How a three-helix binder meets its target: reading substitutions one trial at a time

The target is the DUF7793 domain-containing protein from Cytophaga hutchinsonii, possibly one domain of a longer chain. The binder is a small protein of 81 residues whose three helices all reach the target.

Target sequence: MSKKYESECIKFYIEEGILYGIYLAPVLTLEVAQEVVKQRLLFAAGVTYPVLADIRNIKSVTSQARAFFAKPESNTFISAGALIVNNIFLETIGNIFIYLNKPSIPSRLFRNEQDAVKWLKTFL

Starting binder sequence: DEEEEEEEEEVEEEIYRLIRELRREIKNAKSHEEKMRIFIEYVERILEVLRGSDSEEAGELFSALLVFYGIFILLFFLSSQ

In silico complex, binder last:
Amino acid sequence: MSKKYESECIKFYIEEGILYGIYLAPVLTLEVAQEVVKQRLLFAAGVTYPVLADIRNIKSVTSQARAFFAKPESNTFISAGALIVNNIFLETIGNIFIYLNKPSIPSRLFRNEQDAVKWLKTFL
Amino acid sequence: DEEEEEEEEEVEEEIYRLIRELRREIKNAKSHEEKMRIFIEYVERILEVLRGSDSEEAGELFSALLVFYGIFILLFFLSSQ
């Protein structure tokens, strides 16, 4: 019963029923994105989790990586997604977009991990 | 640096103003299509403000918004399939 995974690109662990994905790579290429999703699926082992994605270290994402993450199969076994960012404007603009488009997976950006965890716990 | 700090405050004030306008315009819009047109227009205006700034924080926000703007376009395009 593994409780954590770490590579150069990402760290995964589960705490209080929430799957944490801490992005370590500064650039998300297609190869990194494919590896991250592959390892998340292996780590989750068929169990659906609310996910906390800490993306504060990401400086850029290639167009191919963006397209990959948008695919439905890249988001399987996720009941809710909280993205941690460190900029108020990005948080605000991103949450307006989510409000307007209402993705099928409940999604929200936060600047504060404690607030994100509180929100994700409502999906347990 | 006081000159950089003053420029950063001016950029932030303009972005706050644009976001307030964006929220007002979206509230008054009648259709999802109109709301998305307004959203894209304001994101582009915010990107233009950031492109014109030499601030390091403005450059980081510019890059982050480009990342999210690209994601928004792809998600919208795929979901309408």

The target offers a mostly oily surface: helical residues R66 to A70 and F89 to N101, the strand residue L109, and loop residues K59 to V61 and N87. The binder's helix 1 lays E12, I15, Y16 and I19 against the target's F89. On helix 2, F39 nestles among the target's I93, I96, F97 and L100, while H32 hydrogen-bonds to N101 and to the backbone of L100. On helix 3, L65 and F68 reach L90, F72 meets F97, and I71 and L74 lean on R66.

The structures and the affinity rankings drawn from them are computed, not measured, so whether any of these designs really binds is unknown. Each trial below alters the current lead, which at first is the starting design.

1. Three substitutions fall on the binder's helix 3: F to E at position 68, I to L at position 71 and F to M at position 72. The old F68 touches the target's I55, L90 and L109, I71 rests on R66, and F72 on F97. How does the interface take a charge at position 68, with two oily swaps beside it? Result: predicted affinity decreases sharply, and the starting design remains the current lead. E68 keeps only L90, L71 moves to V61, M72 touches G94 and F97, and the whole pose shifts. A likely contributor is the negative charge of E68 against oily L90, though the three changes cannot be separated.

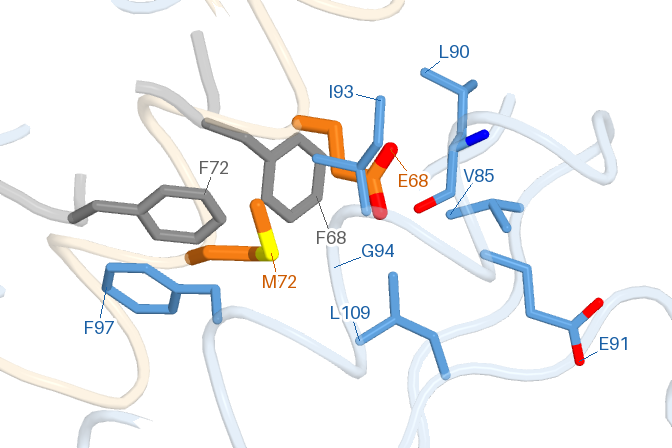
Close-up of F68E and F72M, with the old side chains gray, the new ones orange and target residues blue, including L90, G94, F97 and L109. In every panel, a dashed line is a polar contact in that particular model; only those that persist from model to model count as bonds in the text.

2. From the same lead, H becomes F at position 32 on helix 2, and L becomes A at position 74 on helix 3. H32 supplies the hydrogen bonds to N101 and the L100 backbone; L74 covers the target's R66 and A67. Can an aromatic ring stand in for histidine while position 74 shrinks? Result: a decrease in predicted affinity, so the current lead is unchanged. F32 only grazes L100 and N101, and A74 only grazes R66 and F69. Phenylalanine's side chain cannot hydrogen-bond, which may explain part of the loss; the smaller A74 may explain some too.

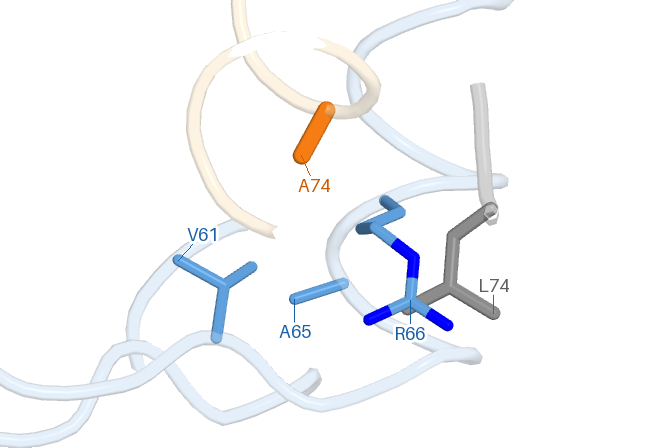
Close-up of L74A, with the old binder laid onto the new pose, near the target's V61, A65 and R66.

3. Next come M to F at position 36 and F to E at position 39, both on helix 2, with L to A at position 74 again. M36 lies on the target's F97 and L100, F39 sits in its cluster of I93, I96, F97 and L100, and L74 covers R66 and A67. What becomes of that cluster when a charge replaces the ring at its center? Result: predicted affinity falls a long way, and the current lead stays. The model no longer places the binder reliably, so the new contacts cannot be read. A charged E39 facing so many oily residues is a plausible cause, but the trial does not isolate it.

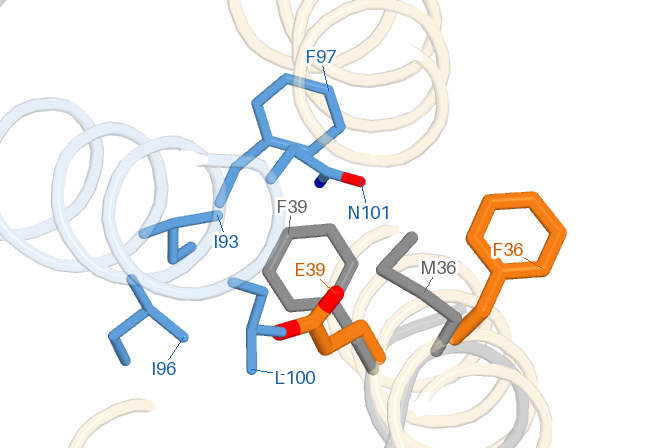
Close-up of F39E and M36F, with the variant laid onto the earlier design's pose, near the target's I93, I96, F97, L100 and N101.

4. Two helix 3 positions change: G to Q at position 70 and L to Y at position 78. G70 has no side chain and just brushes the target's R66, while L78 sits on A70. Does more reach at both places help? Result: predicted affinity is essentially unchanged, and the current lead is kept. Q70 now rests on R66, and Y78 still covers A70. Elsewhere, R23 gains I96, and F72 gains I98 and L109. The added contacts do not turn into a predicted gain, and nothing in them says why.

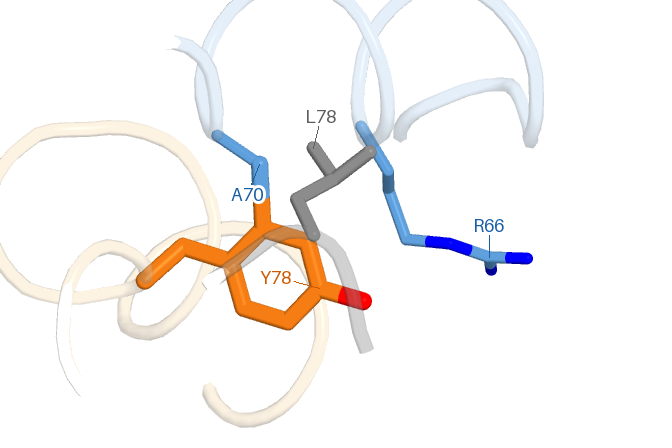
Close-up of L78Y, with the old binder laid onto the new pose, near the target's R66 and A70.

5. G to Q at position 70 returns, now with R to L at position 23 on helix 1 and I to M at position 71 on helix 3. R23 and G70 make only slight contact, with T92 and I96 and with R66 respectively; I71 rests on R66. Does this combination do more? Result: predicted affinity increases, and this triple variant becomes the current lead. L23 settles on the target's oily I96, Q70 covers R66, and M71 reaches V61. Swapping a charged residue for an oily one beside I96 may help, but the gain belongs to the set.

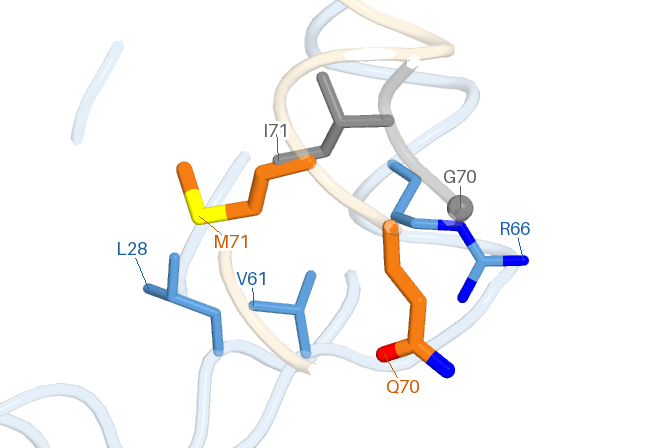
Close-up of I71M and G70Q near the target's L28, V61 and R66.

6. Two of those positions change again: L to K at position 23 and Q to Y at position 70. In the lead, L23 touches the target's I96 and Q70 touches R66. Will a charge at one place and a ring at the other matter? Result: predicted affinity holds level, so the current lead does not change. K23 still lies on I96 and Y70 on R66. Both new side chains are large enough to keep their neighbors, which may be why little shifts.

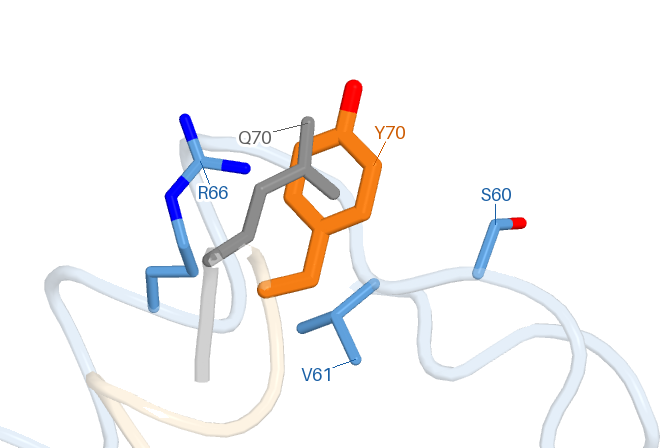
Close-up of Q70Y near the target's S60, V61 and R66.

7. Now F becomes P at position 39 on helix 2, and F becomes L at position 76 on helix 3. F39 fills the cluster of I93, I96, F97 and L100; F76 also touches the target's F97. Can a different nonpolar residue serve at each place? Result: predicted affinity drops steeply, and the current lead survives. The predicted placement becomes unreliable, leaving no contacts to compare. Proline tends to disrupt helices and lacks phenylalanine's ring, so P39 is a reasonable suspect, with L76 not ruled out.

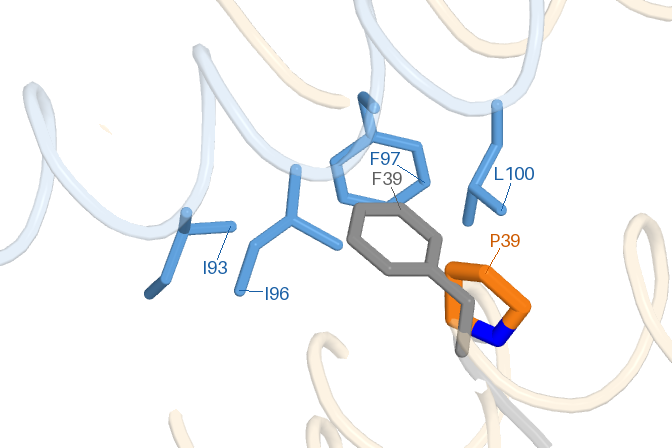
Close-up of F39P near the target's I93, I96, F97 and L100.

8. A single substitution follows: L to A at position 74 on helix 3, where the leucine lies against the target's R66. How much does that bulk matter by itself? Result: predicted affinity barely moves, and the current lead stays in place. A74 still touches R66. The extra bulk of leucine seems to count for little here, at least in this lead.

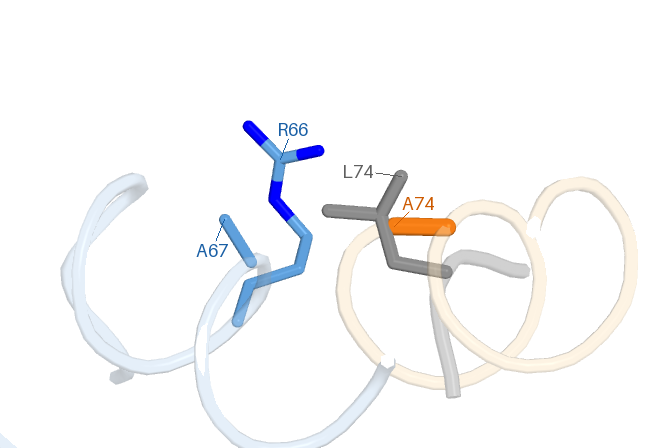
Close-up of L74A near the target's R66 and A67.

9. Three positions change together: E to M at position 12 and L to Q at position 22 on helix 1, and L to I at position 61 on helix 3. E12 touches the target's F89, L22 brushes I96, and L61 meets N87 and F89. Does a more oily position 12 pay for a more polar position 22? Result: predicted affinity decreases, and the current lead stands. M12 and I61 keep their old partners, and Q22 merely skims I93 and I96. The contacts hardly differ, so they do not explain the loss.

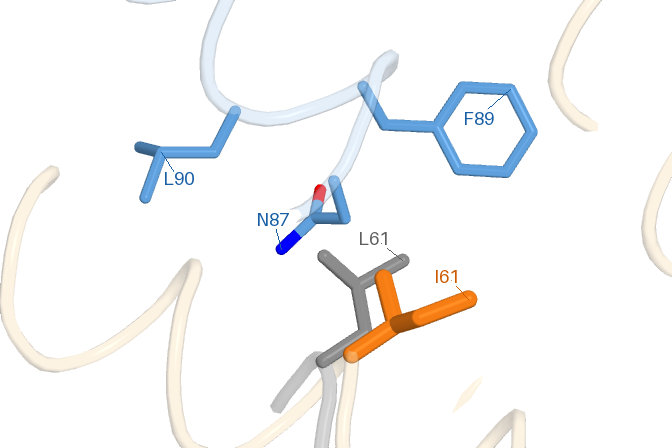
Close-up of L61I near the target's N87, F89 and L90.

10. The next pair is I to V at position 15 on helix 1 and L to F at position 65 on helix 3. I15 lies on the target's F89, L65 on I93. One side chain shrinks and the other grows; how does the balance come out? Result: the design loses predicted affinity, leaving the current lead as it was. V15 keeps F89, while F65 touches F89, L90 and I93. More contact does not bring a better ranking; the larger ring may fit poorly, though V15 could also contribute.

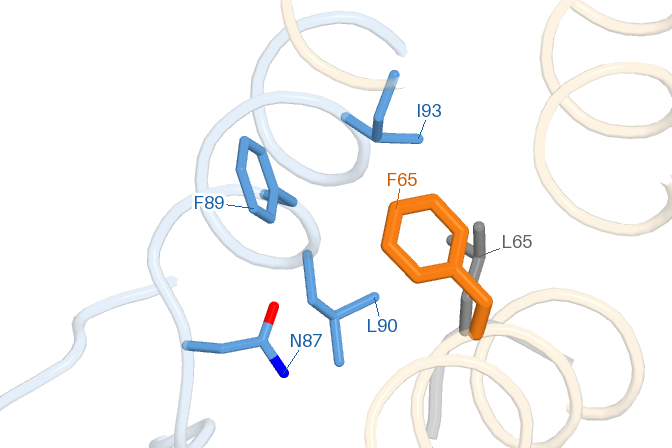
Close-up of L65F near the target's N87, F89, L90 and I93.

11. K becomes Y at position 35 on helix 2, and L becomes I at position 78 on helix 3. K35 lies along the target's L100, and L78 sits on A70. Is a ring better beside L100, and is isoleucine equivalent to leucine at the far end of helix 3? Result: predicted affinity goes down, and the current lead is retained. Y35 stays on L100, but I78 loses its hold on A70. L75 picks up R66, while H32 loses its hydrogen bond to the L100 backbone. Losing that polar contact may matter; which substitution is responsible is unclear.

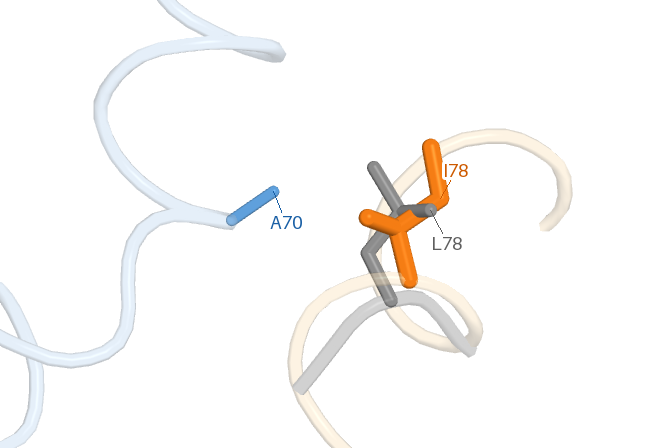
Close-up of L78I near the target's A70.

12. Two helix 3 residues become more polar: I to Q at position 73 and F to Y at position 76. I73 scarcely reaches the target's F97, while F76 rests on it. Can this part of the helix accept polarity? Result: predicted affinity increases, and the double variant is the new current lead. Neither new side chain keeps a steady contact with the target. The pose shifts instead: Q70 gains a hydrogen bond to R66, V67 reaches V61 and F68 reaches I55, while H32 gives up N101. Polar groups may suit positions that turn away from the target, but the pair is not separated.

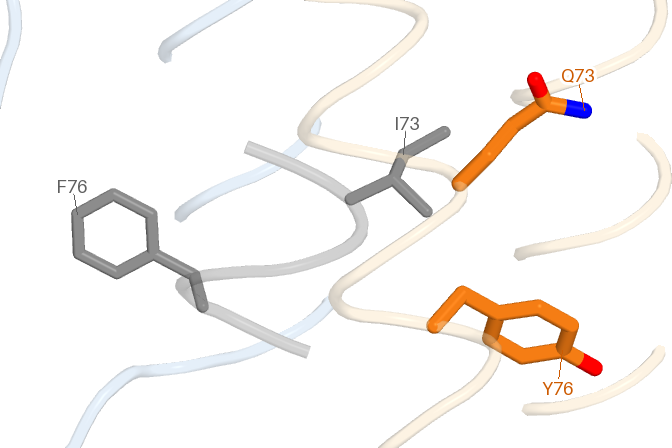
Close-up of F76Y and I73Q, with the old binder laid onto the new pose and no target residue close enough to be drawn.

13. One substitution falls on each helix: Y to S at position 16, H to F at position 32 and F to G at position 72. Y16 covers the target's F89, H32 hydrogen-bonds to the L100 backbone, and F72 lies on F97. What remains when two rings are removed and a histidine is replaced? Result: predicted affinity decreases greatly, and the current lead holds. S16, F32 and G72 make only fleeting contact with their former partners, although L61 gains L90. Serine and glycine are too small to replace the lost aromatic surface, a likely part of the fall.

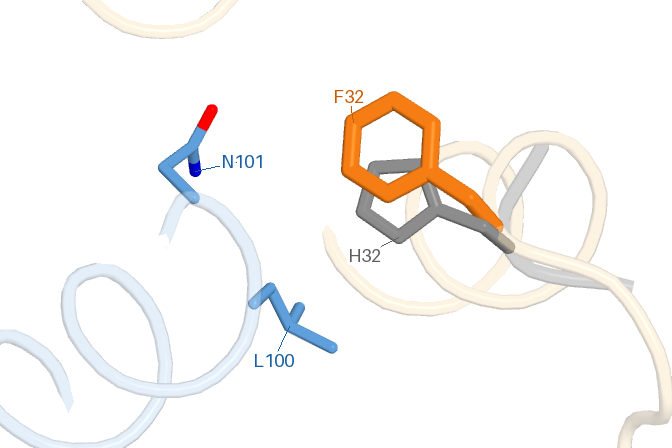
Close-up of H32F near the target's L100 and N101.

14. Only position 65 on helix 3 changes, from L to I. The leucine rests on the target's I93. Do two side chains of the same size and oiliness behave alike? Result: a large decrease in predicted affinity, so the current lead remains. I65 still touches I93, H32 regains N101 and Y76 reaches F97, but Q70 loses its hydrogen bond to R66. Isoleucine's different branching may fit less well, yet the contacts do not account for so large a drop.

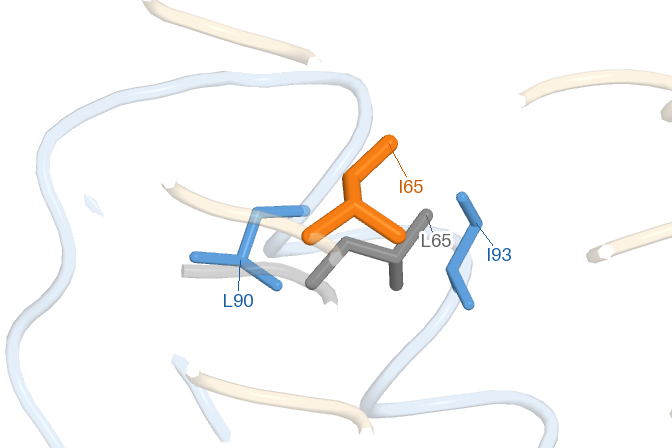
Close-up of L65I near the target's L90 and I93.

15. Helix 3 takes V to F at position 67, Q to E at position 70 and F to Y at position 72. V67 touches the target's S60 and V61, Q70 both covers and hydrogen-bonds R66, and F72 lies on F97. Is a negative charge facing positive R66 worth having in this company? Result: predicted affinity drops heavily, and the current lead is not replaced. E70 does form a salt bridge with R66, and Y72 keeps F97. But F67 retains only V61, and F68 trades I55 and L109 for G94. The bulkier F67 may disturb its surroundings; in any case, the salt bridge does not rescue the set.

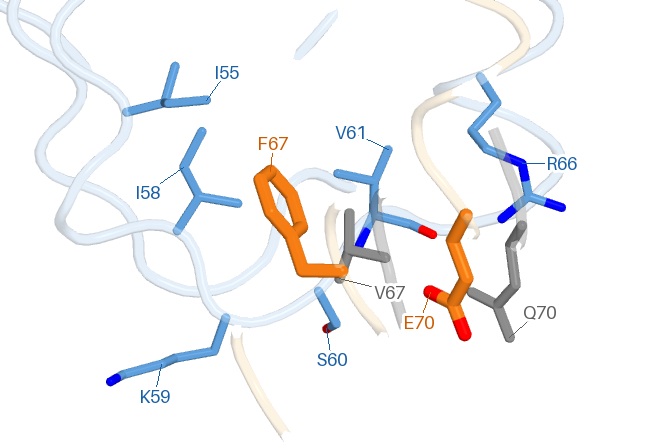
Close-up of V67F and Q70E near the target's I55, K59, S60, V61 and R66.

16. Finally, position 68 on helix 3 changes alone, from F to Q. The phenylalanine touches the target's I55, L90 and L109. Can a neutral polar side chain replace that ring? Result: predicted affinity increases, and this variant becomes the current lead. Q68 gives up I55 and L109 but stays on L90 and hydrogen-bonds to its backbone. L61 and A64 also reach L90, and F72 reaches I93. The new hydrogen bond, made without adding a charge, may explain the gain.

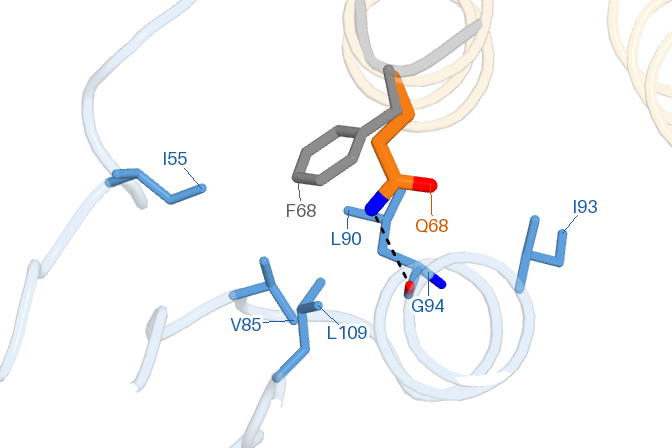
Close-up of F68Q near the target's I55, L90, I93, G94 and L109.

The last lead is the best design of the run, with a predicted affinity far above the start's. It differs from the start at positions 23, 68, 70, 71, 73 and 76.

Final binder sequence: DEEEEEEEEEVEEEIYRLIRELLREIKNAKSHEEKMRIFIEYVERILEVLRGSDSEEAGELFSALLVQYQMFQLLYFLSSQ

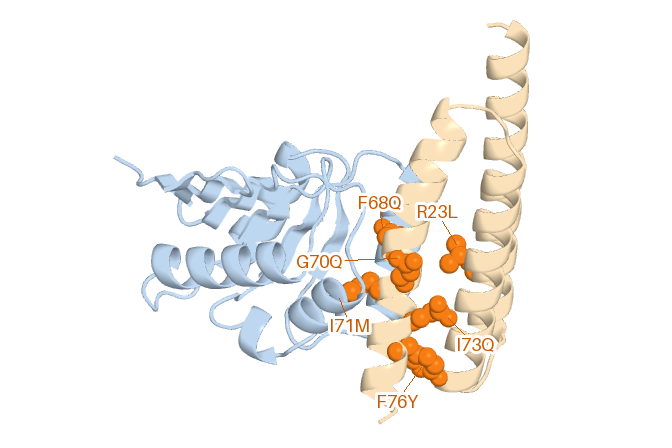
The whole final complex, with the target pale blue, the binder pale orange and the side chains that differ from the start shown as orange spheres.

What this target wants from a binder

The predictions favor an oily core facing the target's F89 to L100 helix. F39 looks central: glutamate and proline there both accompany steep losses, though never alone. Position 65 favors leucine most clearly, since isoleucine by itself costs a great deal and phenylalanine, in a pair, also loses. Aromatic Y16 and F72 appear worth keeping, although their replacements were only tried in groups.

Polar side chains seem to help where they find a partner. Glutamine at position 68, tested alone, beats phenylalanine, while glutamate there appears in a failing set. Glutamine at position 70 suits R66; tyrosine is tolerated, and glutamate's salt bridge does not save its group. Histidine at position 32 is best left alone, as both sets with phenylalanine there lose.

Other places are more forgiving. Position 74 accepts alanine, position 23 takes leucine or lysine, and positions 73 and 76 carry polar residues in the best design. The predictions advise against charge in the oily core, proline at position 39, and the assumption that more contacts, or a similar side chain, will mean stronger binding.